User: The target is 8-oxo-dGTP diphosphatase from Nesterenkonia: MESQTATEFDQTRSQAPGAARQATKTVVAAALLRRRPGHEVELFIARRTSPASVAGMWEFPGGKLEAGETLHQGLHRELREELGVDVALYAEVTGQGSKSYASEAGWWLKETTAMRLFRGEILDGEPFPLQDHDRVDWAPLTPQLLDYPWIPADRPIVEQLLKDSKS

The starting design is an 88-residue minibinder: SVAEILARFLRRSRGFPKAEAFFQVMTRAYDMMVEAGYKPGDARFTRLFVKIHRFQAARFERKHGEDHPEGLELIKEALRELEALEAQ

Computed backbone of the complex, before any changes:
């Protein structure tokens, strides 16, 4: 079915684990973590300015993977461009058992776009919002993170990150 | 100074909308650095500003370099002046 009605049904199925649908675009993003003496572990979050549908909502920093890039290459490039930072990247945030996650694609953002998210930390630079963001924050990695107005597709990922941190 | 270089290249970029937008981003970066407590004239201010300019120049070249060669050249010229300042 090529109609937009079939797309709505496909979107519902694309949010479930094990759907046959493939991602045609990959977004790479980082869960940048900071640990300071006497503080909770903190997550770096950034508020979008565009498009209008997500303006004022918060997300993990990142962007679309370009042709010929590995996931890490694209993510390093995006963080340099958006925030002016060099980072170390660690384990991917996966969502085994989540309806929003498929092991062959990542976290579904929309019909044909999925996100691959990696834990990391800043090695050098100050994370200034240079491009698509107007605010940044270091927020404690606690349930109160869910009080931020997250982009809806990112919310299940925040929940997974919080669940992982309790282990 | 970084401020003098930035002001000059912002003026020189008039008539090249993509390059002008680039230098407006760099103006915002300058202001954010001051707000964060970096002091203009300090070596670490210049080093960080040059790093940001270098990353933004690479982005500009990737996205606009083919279609906006005069703008790219202004940006590269500014970078050379900033790198020379950093080396002092």

Where do they meet?

Expert: The binder's second and third helices face a target loop carrying E126, F128, P129, L130 and Q131, and the third also lies against the target's R77 to D86 stretch. All structures and binding effects here are computed, not measured.

User: What does R59Y do in the binder's third helix?

Expert: Predicted binding is far weaker. R59 rests against target E81 and Q131 and hydrogen-bonds to Q131. The mutant has no reliable pose, but a rigid, neutral ring may suit this polar spot poorly.

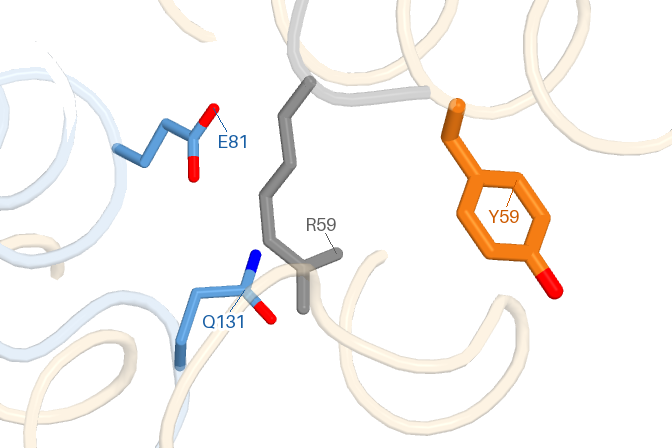
R59Y is overlaid on the earlier pose near E81 and Q131, with the old side chain gray, the new orange and target residues blue. Throughout, dashed lines are the polar contacts of just the one model drawn; a bond that most other predictions lack is treated as absent in the text.

User: And M32V, in the second helix?

Expert: It ranks far lower. Valine touches target F128 and P129 as methionine does, while binder R59 trades its Q131 contacts for a salt bridge to target E81. A short, branched side chain may fit the loop less well and shift the interface.

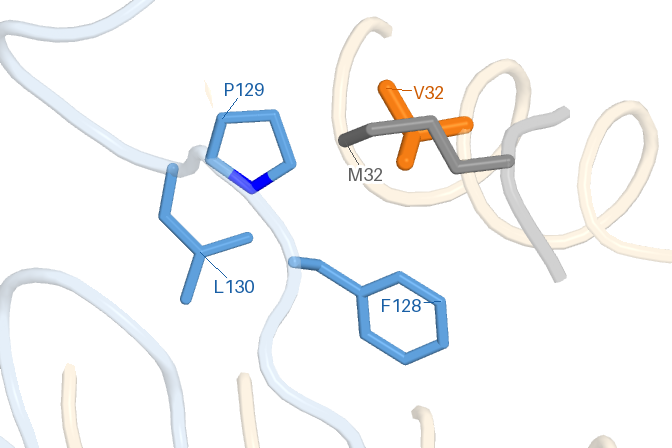
M32V is shown with target F128, P129 and L130.

User: What about K51E in the third helix?

Expert: This swap is expected to reduce affinity sharply. K51 forms salt bridges with target D86 and D124. The mutant cannot be placed confidently, but glutamate would presumably repel both aspartates.

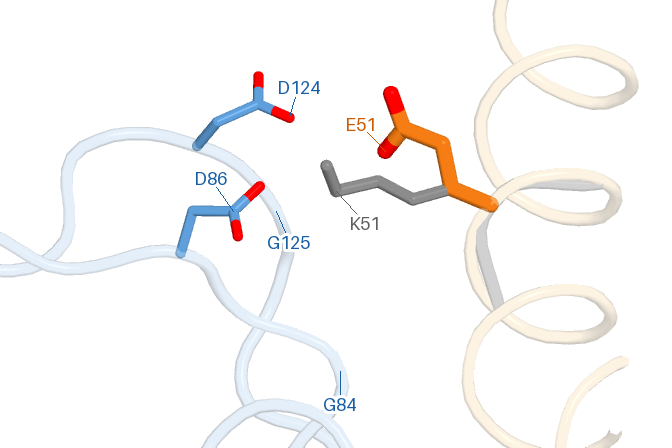
K51E is overlaid on the earlier pose near target G84, D86, D124 and G125.

User: Further along that helix, R62M?

Expert: Predicted binding is much weaker. R62 bridges to target E66 and E81 while lying against the like-charged R77. No dependable pose emerges for methionine; losing the salt bridges probably outweighs any relief from repulsion.

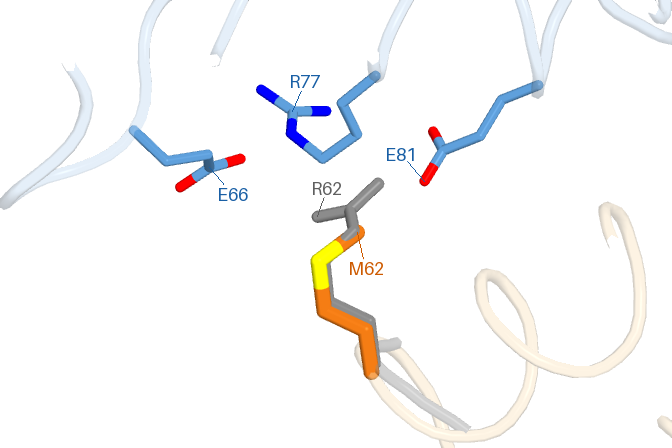
R62M is overlaid on the earlier pose near target E66, R77 and E81.

User: How does A29L fare in the second helix?

Expert: It ranks far lower. A29 only grazes target L130, and the mutant's placement is uncertain. Lost contacts don't explain this, though leucine may simply lack room.

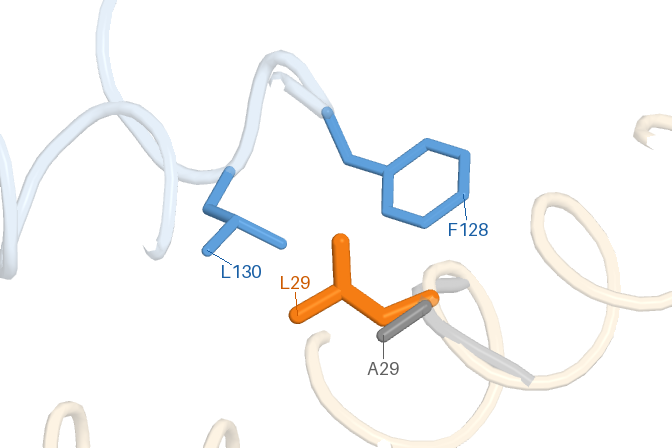
A29L is overlaid on the earlier pose near target F128 and L130.

User: And A36F on the same helix?

Expert: Predicted binding is about the same, so alanine stays. Phenylalanine keeps the contact with target F128 and adds E126, while binder R28 gains a hydrogen bond to the target's L130 backbone. The ring seems tolerated without clear benefit.

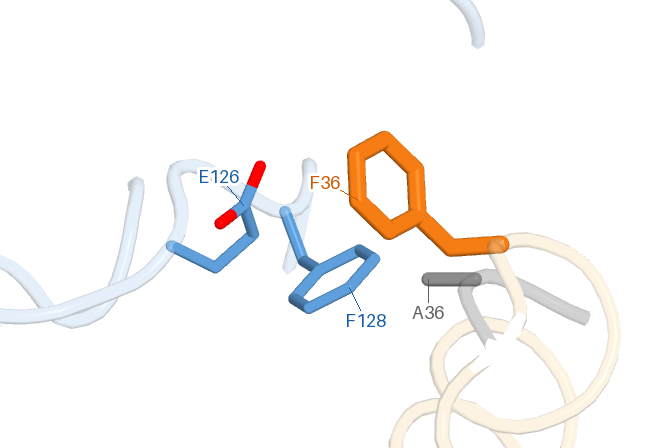
A36F is shown with target E126 and F128.

User: What happens with Q56Y in the third helix?

Expert: A large drop in affinity is expected. Q56 hydrogen-bonds to target Q131 and the E81 backbone, and touches L130. The mutant's pose is unreliable, but tyrosine probably cannot reproduce the smaller amide's bonding geometry.

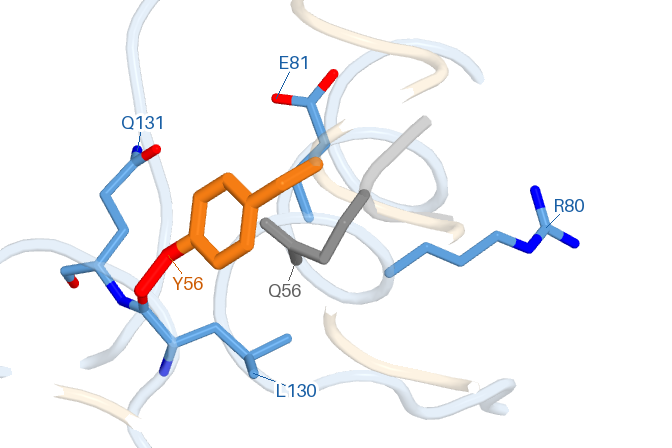
Q56Y is shown with target R80, E81, L130 and Q131.

User: How about R62Q?

Expert: It ranks far lower, with no trustworthy pose. Glutamine is polar but cannot replace arginine's salt bridges to target E66 and E81. Together with R62M, this suggests that positive charge matters here.

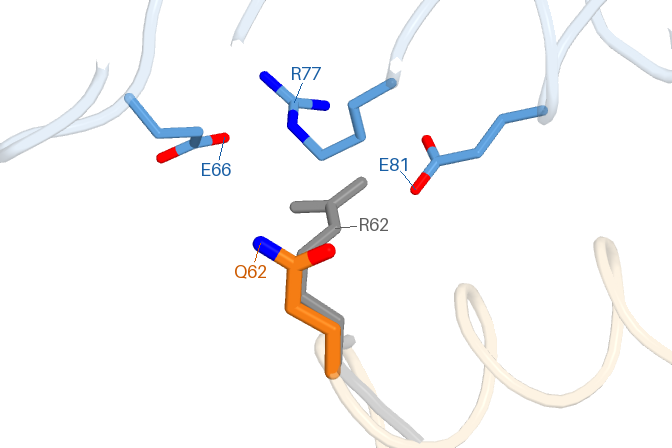
R62Q is overlaid on the earlier pose near target E66, R77 and E81.

User: And R28Y, in the second helix?

Expert: Predicted binding is far weaker. R28 merely brushes target L130, and the mutant has no convincing placement, so the contacts leave this loss unexplained.

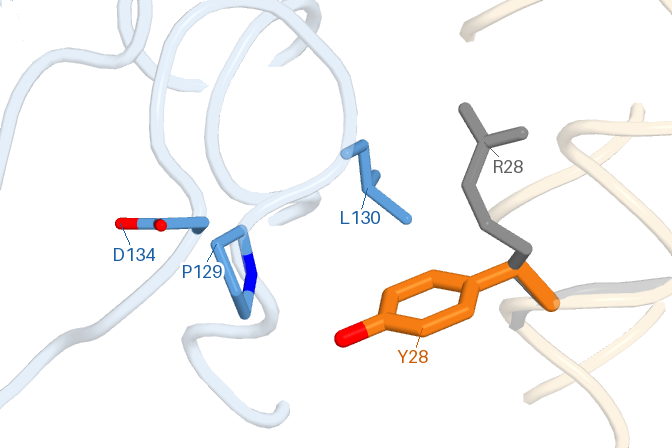
R28Y is overlaid on the earlier pose near target P129, L130 and D134.

User: What does F55E do in the third helix?

Expert: It is expected to reduce affinity greatly. F55 lies against target R80 and G84; glutamate keeps only R80, and binder K51 stops packing against target D124. The likely costs are lost ring surface and a negative charge near target D86.

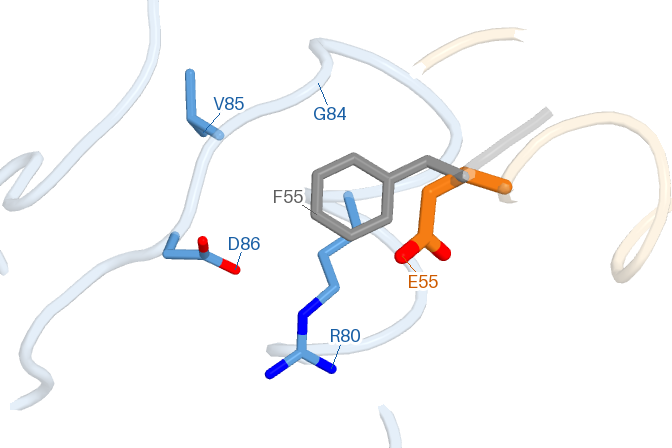
F55E is shown with target R80, G84, V85 and D86.

User: And F55W?

Expert: Predicted binding is stronger, and this mutant replaces the start as the baseline. Tryptophan keeps target R80 and G84 and reaches V85 and D86. Its broader ring apparently outweighs losing binder Y38's hydrogen bond to target E126 and K51's packing against target D124.

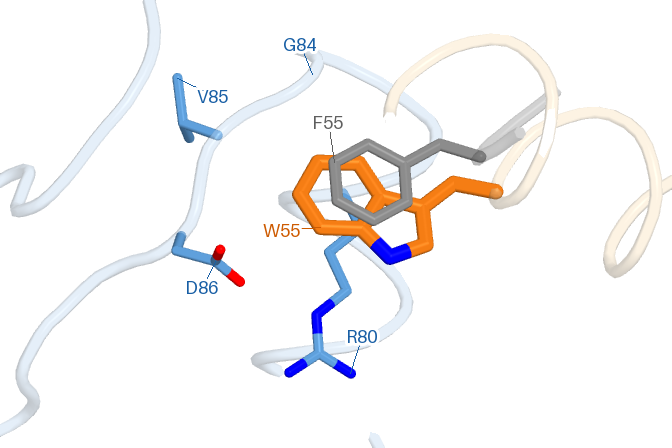
F55W is shown with target R80, G84, V85 and D86.

User: How does M32Q compare with that baseline?

Expert: It ranks lower. Glutamine retains the contacts with target F128 and P129 and even hydrogen-bonds to the P129 backbone. That bond may not repay the cost of burying a polar group on a hydrophobic patch.

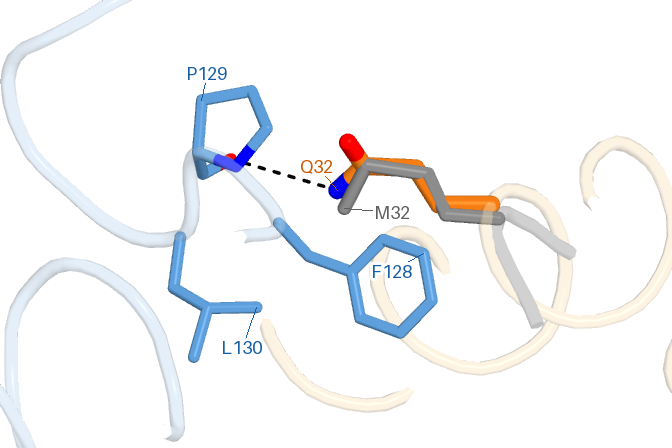
M32Q is shown with target F128, P129 and L130.

User: What about R28W?

Expert: Expected affinity is essentially unchanged, and arginine stays. A glancing contact with target L130 gives way to a hydrogen bond with the P129 backbone. Since tryptophan is tolerated, bulk alone seems unlikely to explain R28Y, although the baseline differs.

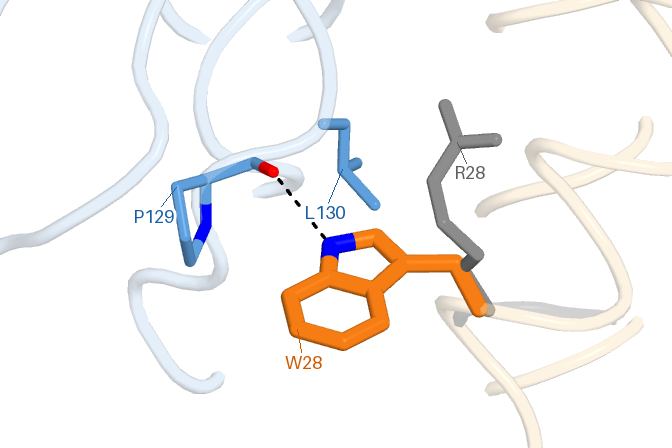
R28W is shown with target P129 and L130.

User: And Q56H?

Expert: Predicted binding is much weaker, and the pose is uncertain. Histidine can form hydrogen bonds, but like tyrosine it may be unable to match glutamine's links to target Q131 and the E81 backbone.

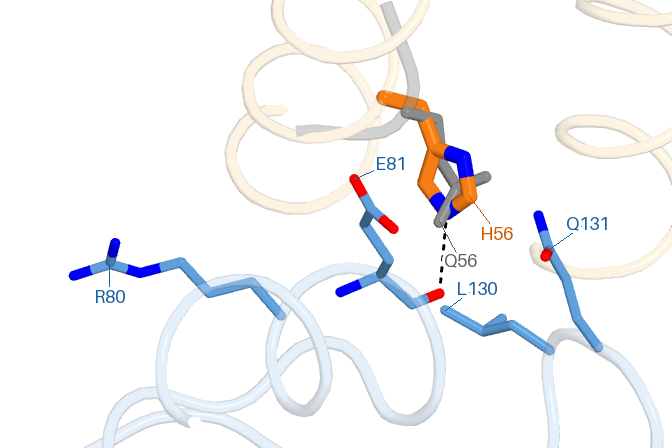
Q56H is shown with target R80, E81, L130 and Q131.

User: What does L48R do in the third helix?

Expert: The swap is expected to enhance affinity and joins the baseline. Leucine only skims target G84, G125 and F128. Arginine lies against F128 and hydrogen-bonds to the G84 and E126 backbones, while binder R28 gains a bond to the target's L130 backbone. Arginine's reach plausibly ties the two target loops together.

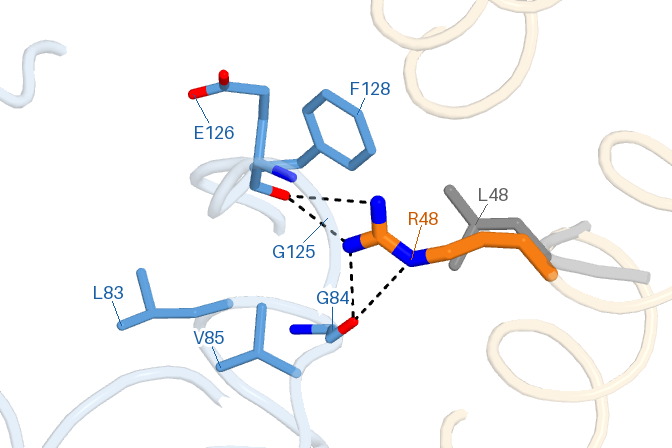
L48R is shown with target L83, G84, V85, G125, E126 and F128.

User: And Y38F, in the loop between the second and third helices?

Expert: It ranks lower. Tyrosine lightly touches target G125, E126 and F128, whereas phenylalanine grazes only F128. The hydroxyl seems useful, though such faint contacts don't establish why.

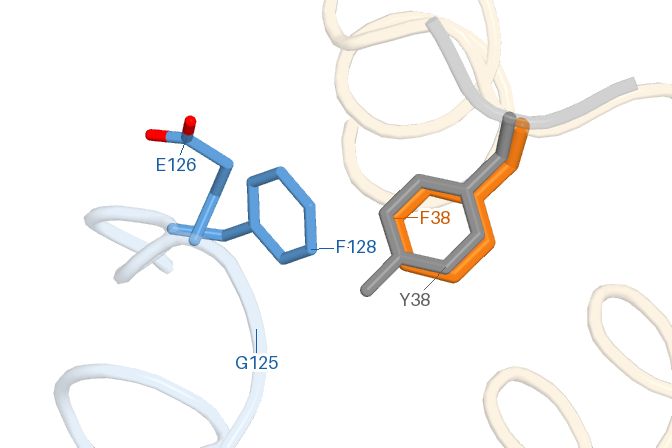
Y38F is shown with target G125, E126 and F128.

User: How does R48I fare?

Expert: Predicted binding is weaker. Isoleucine makes no lasting target contact, giving up F128 and the backbone bonds to G84 and E126. Like leucine, it lacks arginine's length and hydrogen-bond donors, which probably explains the difference.

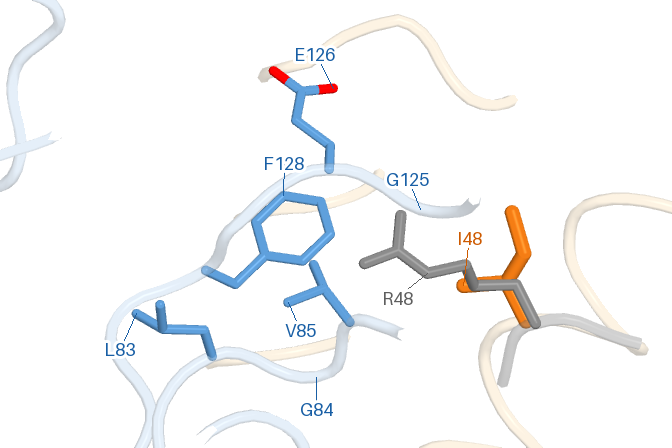
R48I is shown with target L83, G84, V85, G125, E126 and F128.

User: And R28F?

Expert: It ranks about level, so the baseline stands. Phenylalanine exchanges the bond to the target's L130 backbone for packing against P129 and L130, while binder M32 loses touch with P129. The gains and losses may cancel.

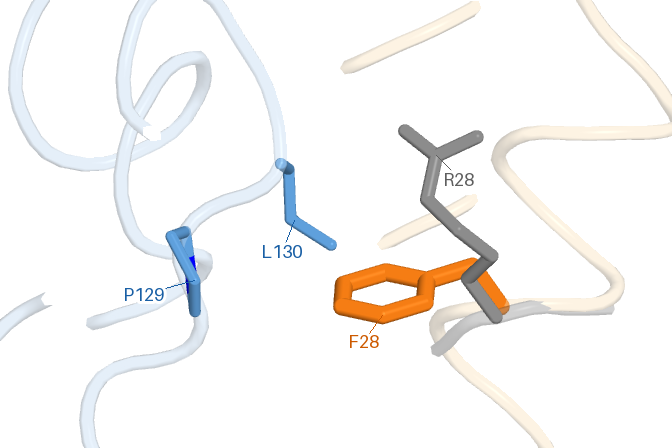
R28F is shown with target P129 and L130.

User: Which design comes out best overall?

Expert: The one carrying F55W and L48R, whose predicted binding is far stronger than the start's: SVAEILARFLRRSRGFPKAEAFFQVMTRAYDMMVEAGYKPGDARFTRRFVKIHRWQAARFERKHGEDHPEGLELIKEALRELEALEAQ

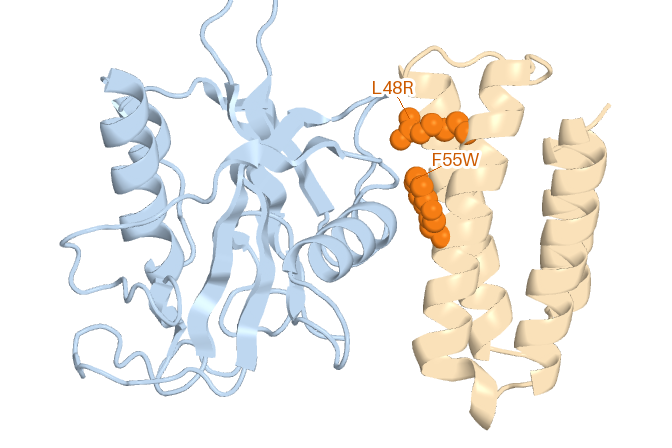
The final complex has the target in pale blue and the binder in pale orange, with side chains that differ from the start as orange spheres.

User: What does this target want from a binder?

Expert: On the binder's third helix, the predictions favor a broad aromatic at 55 over target R80 and G84 to D86, and a long hydrogen-bond donor at 48 reaching the G84 and E126 backbones. They also favor positive charges at 51 and 62 facing target carboxylates, with glutamine at 56 and arginine at 59 engaging target E81 and Q131.

Elsewhere on the binder, they favor flexible, hydrophobic methionine at 32 against target F128 and P129, small alanine at 29 and tyrosine at 38. Binder M33 and I52 also touch F128, though no mutant tests them.

The predictions argue against acids at 51 or 55, neutral residues at 62, rings at 56 or 59, and shorter hydrophobics at 48. Aromatics at 28 or 36 bring no clear predicted gain, and tyrosine at 28 ranks far lower.